Tuning a minibinder against a Nocardia oxidoreductase

The starting design is an 86-residue minibinder that lays a strand and a helix against an NAD(P)-dependent oxidoreductase from Nocardia crassostreae. All structures and binding effects here come from computation rather than measurement.

The target, possibly one domain of the enzyme: MSKIGFVGLGIMGGPMAGHLVKAGHEVTGFDLNTPNLEKLKAAGGSTAGSAAEAVRDKDIVITMLPQDEHVEAVFADVLEHAAPGTLYIDFSTITPKTARWTATEGAKKNLRVLDAPVSGG

The starting binder: DSEFFTFRIPGVTFFLKFEEDEEHNLLRVDISYKADPDNERDIKALALALVLLMLIYVEMNSPPPSLSELRRRRRRLRRAFRRAFQ

Folding the sequences together gives this model.
Amino acid sequence: MSKIGFVGLGIMGGPMAGHLVKAGHEVTGFDLNTPNLEKLKAAGGSTAGSAAEAVRDKDIVITMLPQDEHVEAVFADVLEHAAPGTLYIDFSTITPKTARWTATEGAKKNLRVLDAPVSGG
Amino acid sequence: DSEFFTFRIPGVTFFLKFEEDEEHNLLRVDISYKADPDNERDIKALALALVLLMLIYVEMNSPPPSLSELRRRRRRLRRAFRRAFQ
């Protein structure tokens, strides 16, 4: 069981967060879309009012976001608010440049970074 | 020796490519999939598969001190993922 901050609860992230709740993890989610937050609450998860709140004091932080700039904005909150030793995992479709930036900056804050970009067609 | 592999579950085909960047202490797993975007069940199956991959990775994860360690973890992760979705 882990404390998980999950930012991005869209078509893919919402079901992913729901599966993590069902697996017995403590999931705190954030998304700009209120219906997405309500779905997570209905599944037994908790919701945050901001990305910063979602990522604070977690074992694992997960992002599933549309583009590089969204990941960059959320990762700034991760760098500021995540506890040392936090595992950061990004499933967003981002460029290697952004992924390398998160790894480089995360290392300065004793974060572990996994980049797992997902794309489809 | 291939850095990637393909596998299937009902409605979804996955293509995984493992990449290592020792200079940045980064392990990247490129996940490509083919699924019907209008089929909600297939999208939910994809989401479950991604969660299982993450859980396997987290369970196997430790700080990677060297390139050989990164390559070893990549092989273990590939095997564990393949077993989970056989």

The binder's third strand forms backbone hydrogen bonds with target Asp115, Pro117 and Ser119. Its first helix covers a largely hydrophobic surface that includes target Met12, Met16, Ile89 and Phe91. Each trial mutates the baseline, meaning the best binder so far, and is compared with it.

Trial 1 changes aspartate 21 to tyrosine, isoleucine 31 to methionine, alanine 47 to tyrosine and leucine 55 to glutamine. Predicted affinity falls. In the baseline, Ile31 rests on target Val118 and Ala47 on target Pro15 and Met16, while the other two only graze the target. Tyrosine may be too large at 47, but the variant has no reliable pose to inspect.

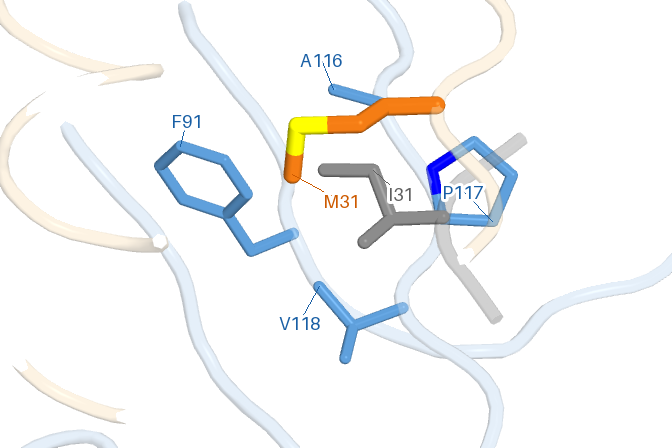
Isoleucine 31 to methionine, with the old side chain gray, the new one orange, and target Phe91, Ala116, Pro117 and Val118 blue. Here and below, any dashes link polar atoms that lie close in one sampled model; the discussion ignores those that don't recur across predictions.

Trial 2 changes arginine 28 to alanine, valine 29 to asparagine, isoleucine 31 to methionine and alanine 47 to threonine. The predicted effect is negative. Binder Arg28 normally forms a salt bridge with target Asp115 and a hydrogen bond to the backbone of target Ile94. An alanine side chain can do neither, a plausible cost, though the variant's placement is uncertain.

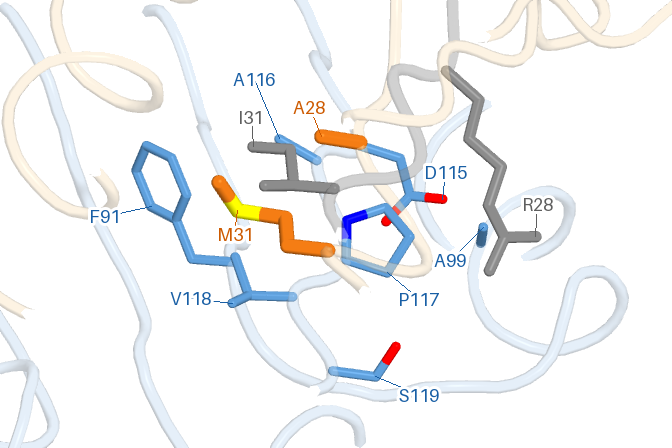
Arginine 28 to alanine and isoleucine 31 to methionine, overlaid on the earlier pose near target Asp115 and Val118.

Trial 3 pairs arginine 28 to alanine with isoleucine 31 to alanine. This is predicted to weaken binding. No dependable pose emerges. Alanine can still make backbone hydrogen bonds, so the strand probably also relies on side chains reaching target Asp115 or Val118.

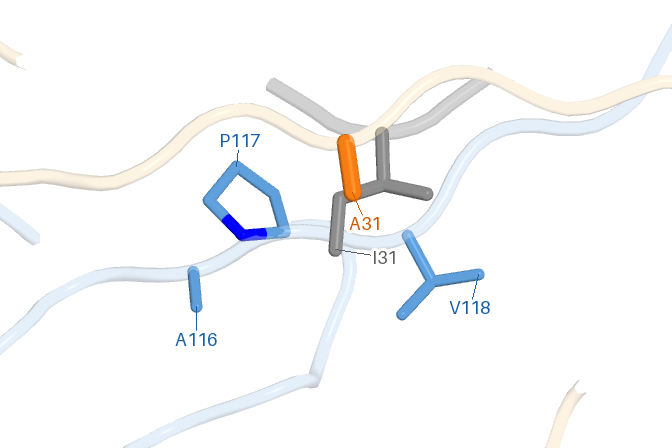
Isoleucine 31 to alanine beside target Ala116, Pro117 and Val118.

Trial 4 changes valine 29 to alanine and tyrosine 57 to phenylalanine. Predicted affinity rises. Binder Ala29 keeps the backbone bond to target Asp115 and now nestles against target Ala116, while Phe57 loses the tyrosine's contact with target Leu114. The smaller residue at 29 may let the strand settle better. Both mutations enter the baseline.

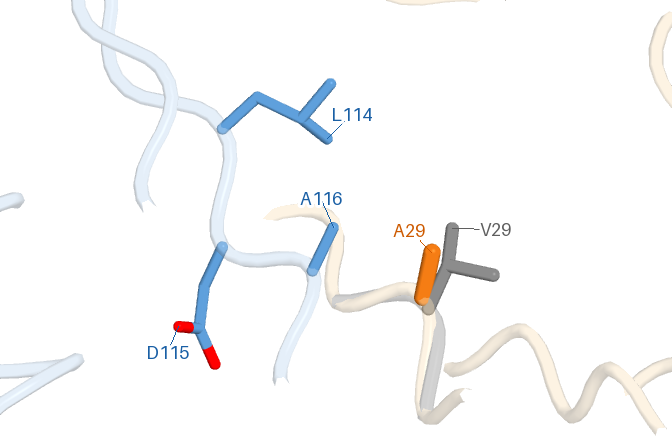
Valine 29 to alanine beside target Leu114, Asp115 and Ala116.

Trial 5 changes leucine 48 to glutamate and leucine 50 to phenylalanine. Predicted affinity is lower. Binder Glu48 still meets target His19, and Phe50 adds target Phe91 to the leucine's contacts, but binder Leu27 loses its backbone bond to target Asp115. The ring may be gaining contact at the expense of the fit elsewhere.

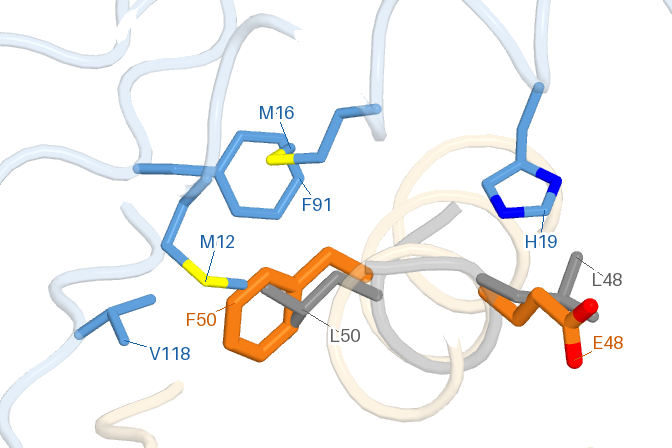
Leucine 50 to phenylalanine and leucine 48 to glutamate near target Met12, Met16, His19 and Phe91.

Trial 6 changes serine 32 to glutamate, leucine 53 to phenylalanine, isoleucine 56 to valine and leucine 70 to isoleucine. The predicted effect is positive. Binder Leu53 had no lasting contact, whereas Phe53 reaches target Phe91. The other positions touch little or nothing, making aromatic packing the likeliest explanation, though it is not tested alone. All four are carried forward.

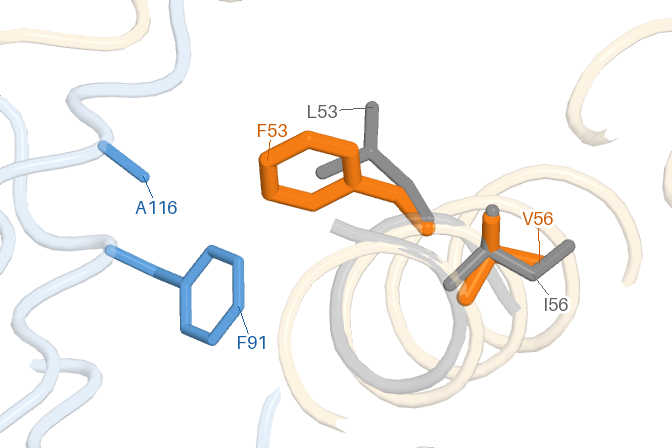
Leucine 53 to phenylalanine and isoleucine 56 to valine, with target Phe91 and Ala116.

Trial 7 changes aspartate 21 to alanine, leucine 26 to phenylalanine, alanine 47 to valine and leucine 50 to methionine. Predicted affinity falls sharply. Positions 47 and 50 keep their partners, but binder Phe26 trades target Arg100 for Val113 and Asp115. The strand gains backbone bonds to target Val113 while binder Arg28 loses its bond to target Ile94, suggesting an unfavorable rearrangement.

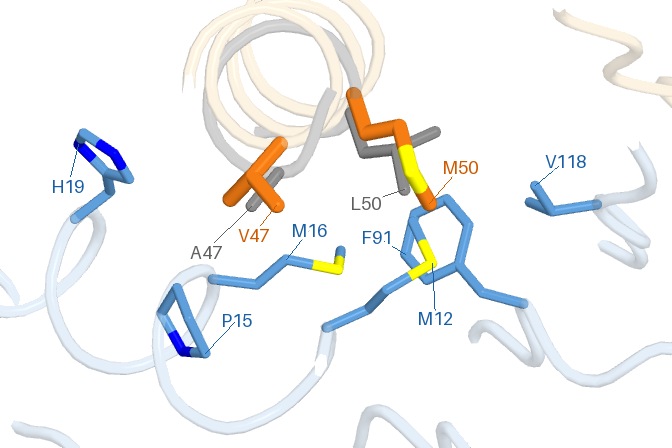
Leucine 50 to methionine and alanine 47 to valine near target Met12, Pro15, Met16 and Phe91.

Trial 8 changes aspartate 30 to leucine and phenylalanine 57 back to tyrosine. Predicted affinity is much higher. Binder Leu30 sits against target Pro117, which aspartate only brushed, and a nonpolar side chain plausibly suits that ring better. Position 57 eases away from target Leu114. Elsewhere, binder Asp21 gains a salt bridge to target Arg100, and binder Tyr33 a backbone bond to target Gly121. Both mutations join the baseline.

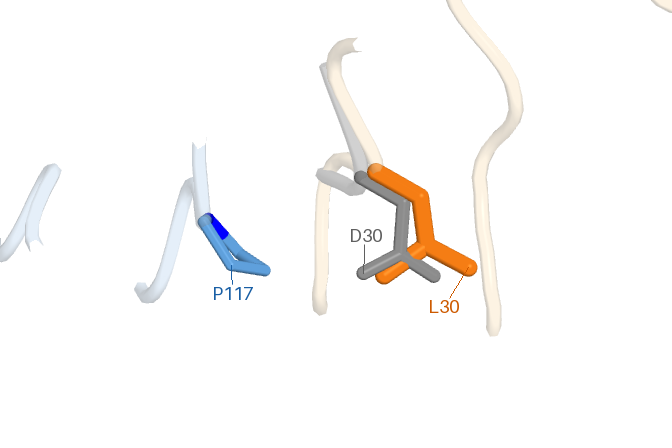
Aspartate 30 to leucine beside target Pro117.

Trial 9 changes tyrosine 33 to proline and glutamate 40 to aspartate. The predicted effect is strongly negative. Binder Tyr33 lies along target residues 118 to 121, with backbone bonds to Ser119 and Gly121. Proline, which lacks a backbone amide hydrogen, retains only contact with target Val118. Position 40 has no steady partner, so disrupted strand pairing is the likelier cause.

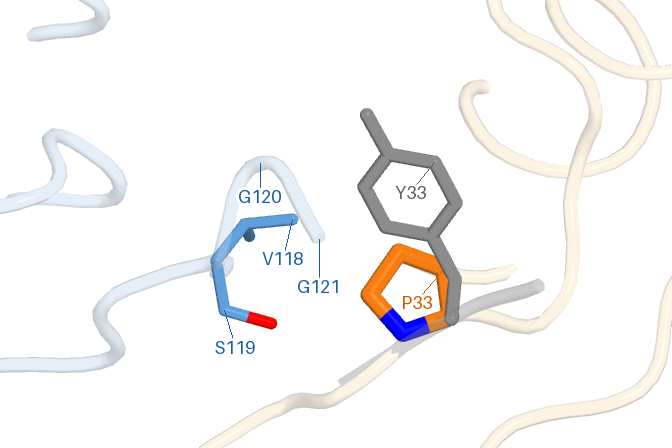
Tyrosine 33 to proline beside target Val118, Ser119, Gly120 and Gly121.

Trial 10 changes leucine 30 to aspartate and leucine 55 to alanine. Predicted affinity falls steeply. Position 30 loses most of its contact with target Pro117, while position 55 gives up only a glancing touch on target His25. This supports a role for Leu30 in the earlier gain.

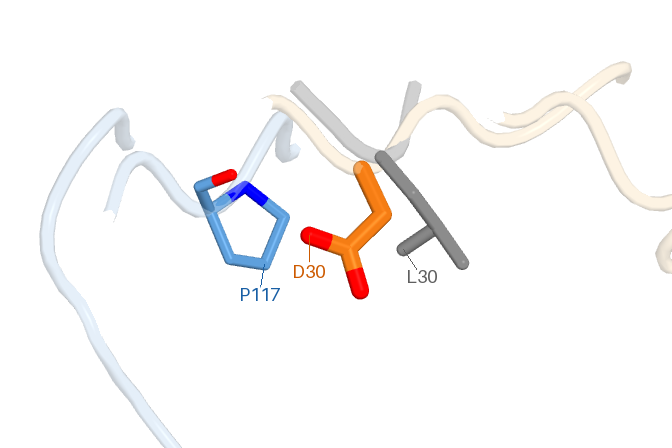
Leucine 30 to aspartate beside target Pro117.

Trial 11 combines glutamate 40 to aspartate with methionine 54 to lysine. The pair is predicted to weaken binding greatly. Binder Met54 sits among target Ile62, Ile89 and Phe91, where burying a charge should be costly. That remains an inference, since the variant cannot be placed with confidence.

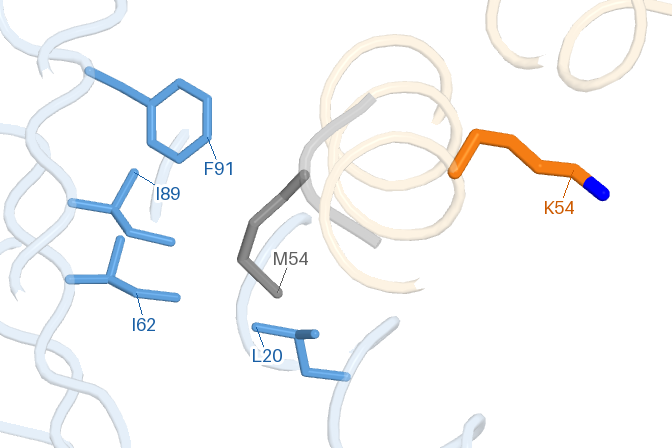
Methionine 54 to lysine, overlaid on the earlier pose near target Leu20, Ile62, Ile89 and Phe91.

Trial 12 changes valine 51 to methionine and tyrosine 57 to phenylalanine. Predicted affinity is much lower. Binder Met51 keeps valine's contacts with target Met16, His19 and Leu20 and extends to Phe91, while binder Phe53 loses target Ala116. Phe57 has no steady contact but was tolerated in trial 4, so crowding from methionine seems more likely to blame.

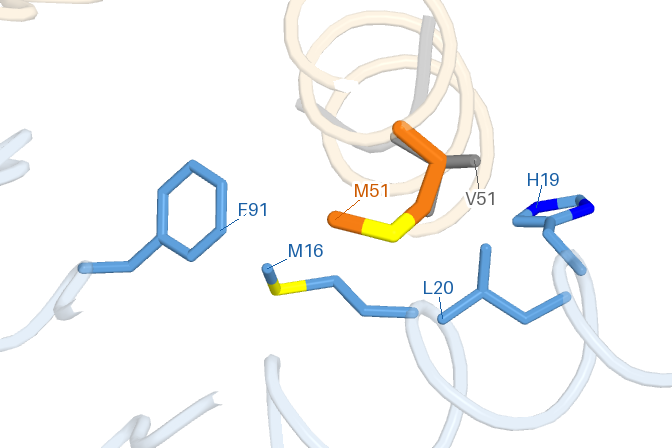
Valine 51 to methionine among target Met16, His19, Leu20 and Phe91.

Trial 13 changes asparagine 25 to glycine and leucine 30 to aspartate. Predicted affinity falls a long way. Binder Gly25 only skims target Ala103. Packing against target Pro117 fades again, and binder Asp21 loses its salt bridge to target Arg100. The repeat strengthens the case for leucine at 30.

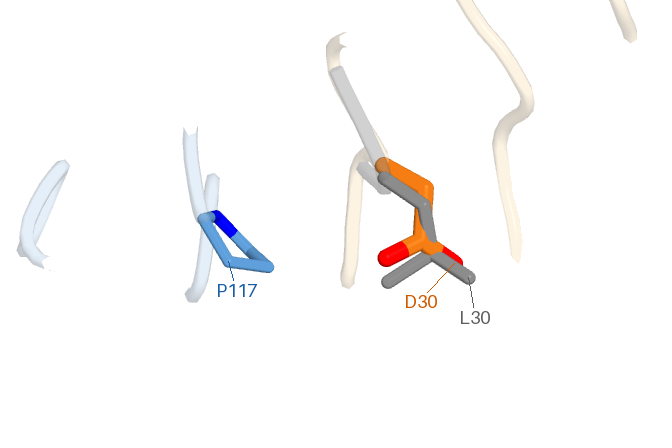
Leucine 30 to aspartate next to target Pro117.

Trial 14 combines tyrosine 33 to proline with methionine 54 to lysine. The predicted effect is large and negative. The binder shifts, and position 33 loses its backbone bonds to the target. Binder Lys54 leaves methionine's hydrophobic partners to touch target Ile60 and hydrogen bond with target Ser2, as might be expected of a charge avoiding burial.

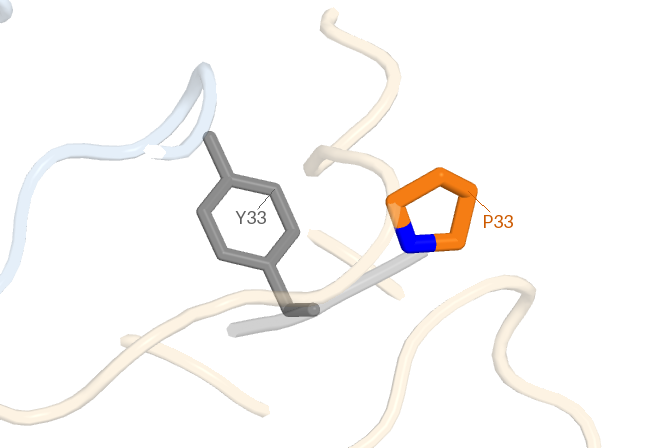
Tyrosine 33 to proline, with the old binder overlaid on the new pose.

Trial 15 changes arginine 28 to tryptophan and alanine 47 to tryptophan. Predicted affinity is far lower. Tryptophan cannot replace the salt bridge to target Asp115, and probably overfills the space by target Pro15 and Met16. There is no trustworthy pose in which to check this.

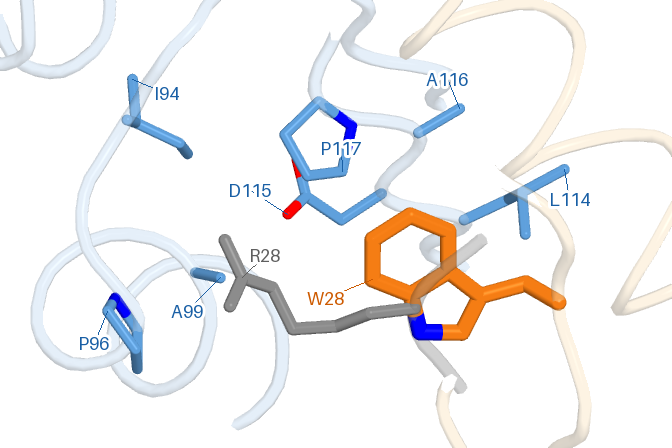
Arginine 28 to tryptophan, overlaid on the earlier pose near target Ile94, Pro96, Ala99 and Asp115.

Trial 16 changes tyrosine 33 to leucine and alanine 47 to leucine. Together they are predicted to weaken binding severely. Binder Leu33 keeps the backbone bonds but packs only against target Val118. The pose moves, Leu47 loses alanine's contacts, and its helix neighbors release target Met12 and His19. Extra bulk at 47 may be levering the helix away.

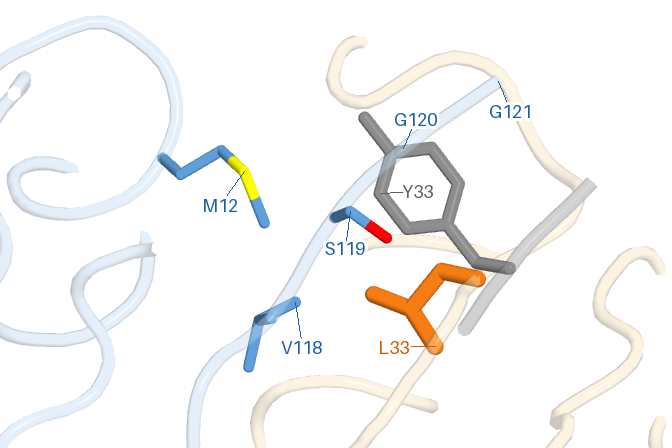
Tyrosine 33 to leucine near target Met12 and Val118 through Gly121.

Trial 17 changes leucine 48 to alanine and leucine 50 to methionine. Predicted affinity falls markedly. Binder Ala48 still touches target His19, but Met50 keeps only target Met16, losing Met12 and Val118. Binder Phe53 also leaves target Phe91 and Ala116, so leucine's branched shape at 50 may help organize this patch.

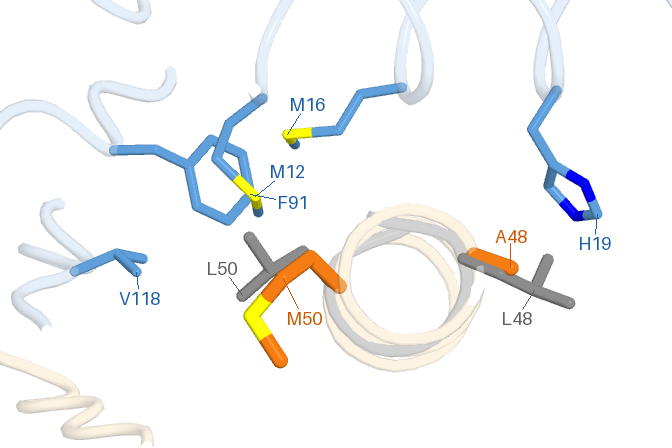
Leucine 50 to methionine and leucine 48 to alanine near target Met12, Met16, His19 and Val118.

Trial 18 changes tyrosine 33 to proline, valine 51 to methionine, leucine 55 to alanine and proline 64 to isoleucine. The predicted effect is strongly negative. Without a reliable pose, contacts cannot explain it, though the first three mutations each appeared in earlier losses.

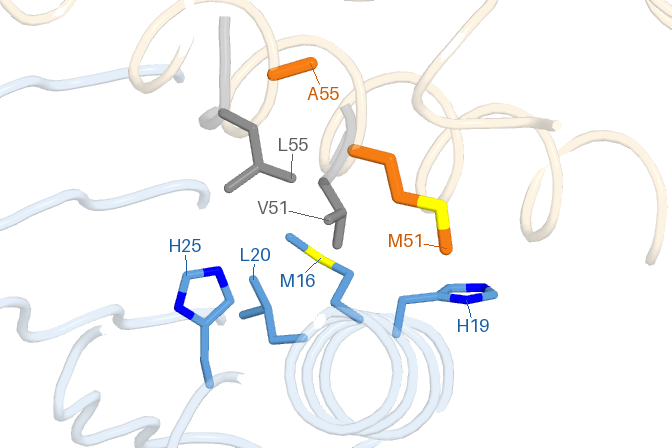
Valine 51 to methionine and leucine 55 to alanine, overlaid on the earlier pose near target Met16, His19, Leu20 and His25.

The best design is the one from trial 8, with a confidently modelled interface and far higher predicted affinity than the start. It carries Ala29, Leu30, Glu32, Phe53, Val56 and Ile70.

Its sequence: DSEFFTFRIPGVTFFLKFEEDEEHNLLRALIEYKADPDNERDIKALALALVLFMLVYVEMNSPPPSLSEIRRRRRRLRRAFRRAFQ

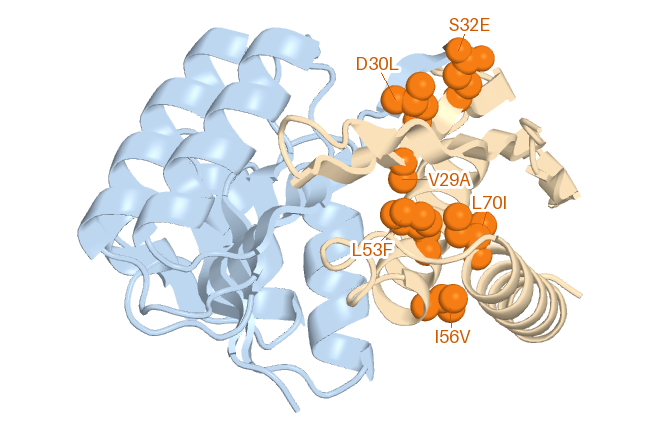
The final complex, with the target pale blue, the binder pale orange and side chains that differ from the start as orange spheres.

Since no mutation was tried alone, preferences at single positions are inferred. The predictions favor a binder strand whose backbone pairs with the target from Asp115 to Gly121. Along it, they favor arginine at 28 for target Asp115, small alanine at 29 by target Ala116, leucine at 30 on target Pro117, isoleucine at 31 on target Val118 and tyrosine at 33 along the target's end. Nearby, binder Asp21 complements target Arg100.

On the helix, they favor hydrophobic side chains of well-matched size: alanine at 47 against target Pro15, leucine at 50 and valine at 51 around target Met16, phenylalanine at 53 on target Phe91, and methionine at 54 by target Ile62 and Ile89. They argue against losing arginine at 28, and against aspartate at 30, proline at 33, residues larger than alanine at 47, phenylalanine at 50, methionine at 50 or 51, and lysine at 54.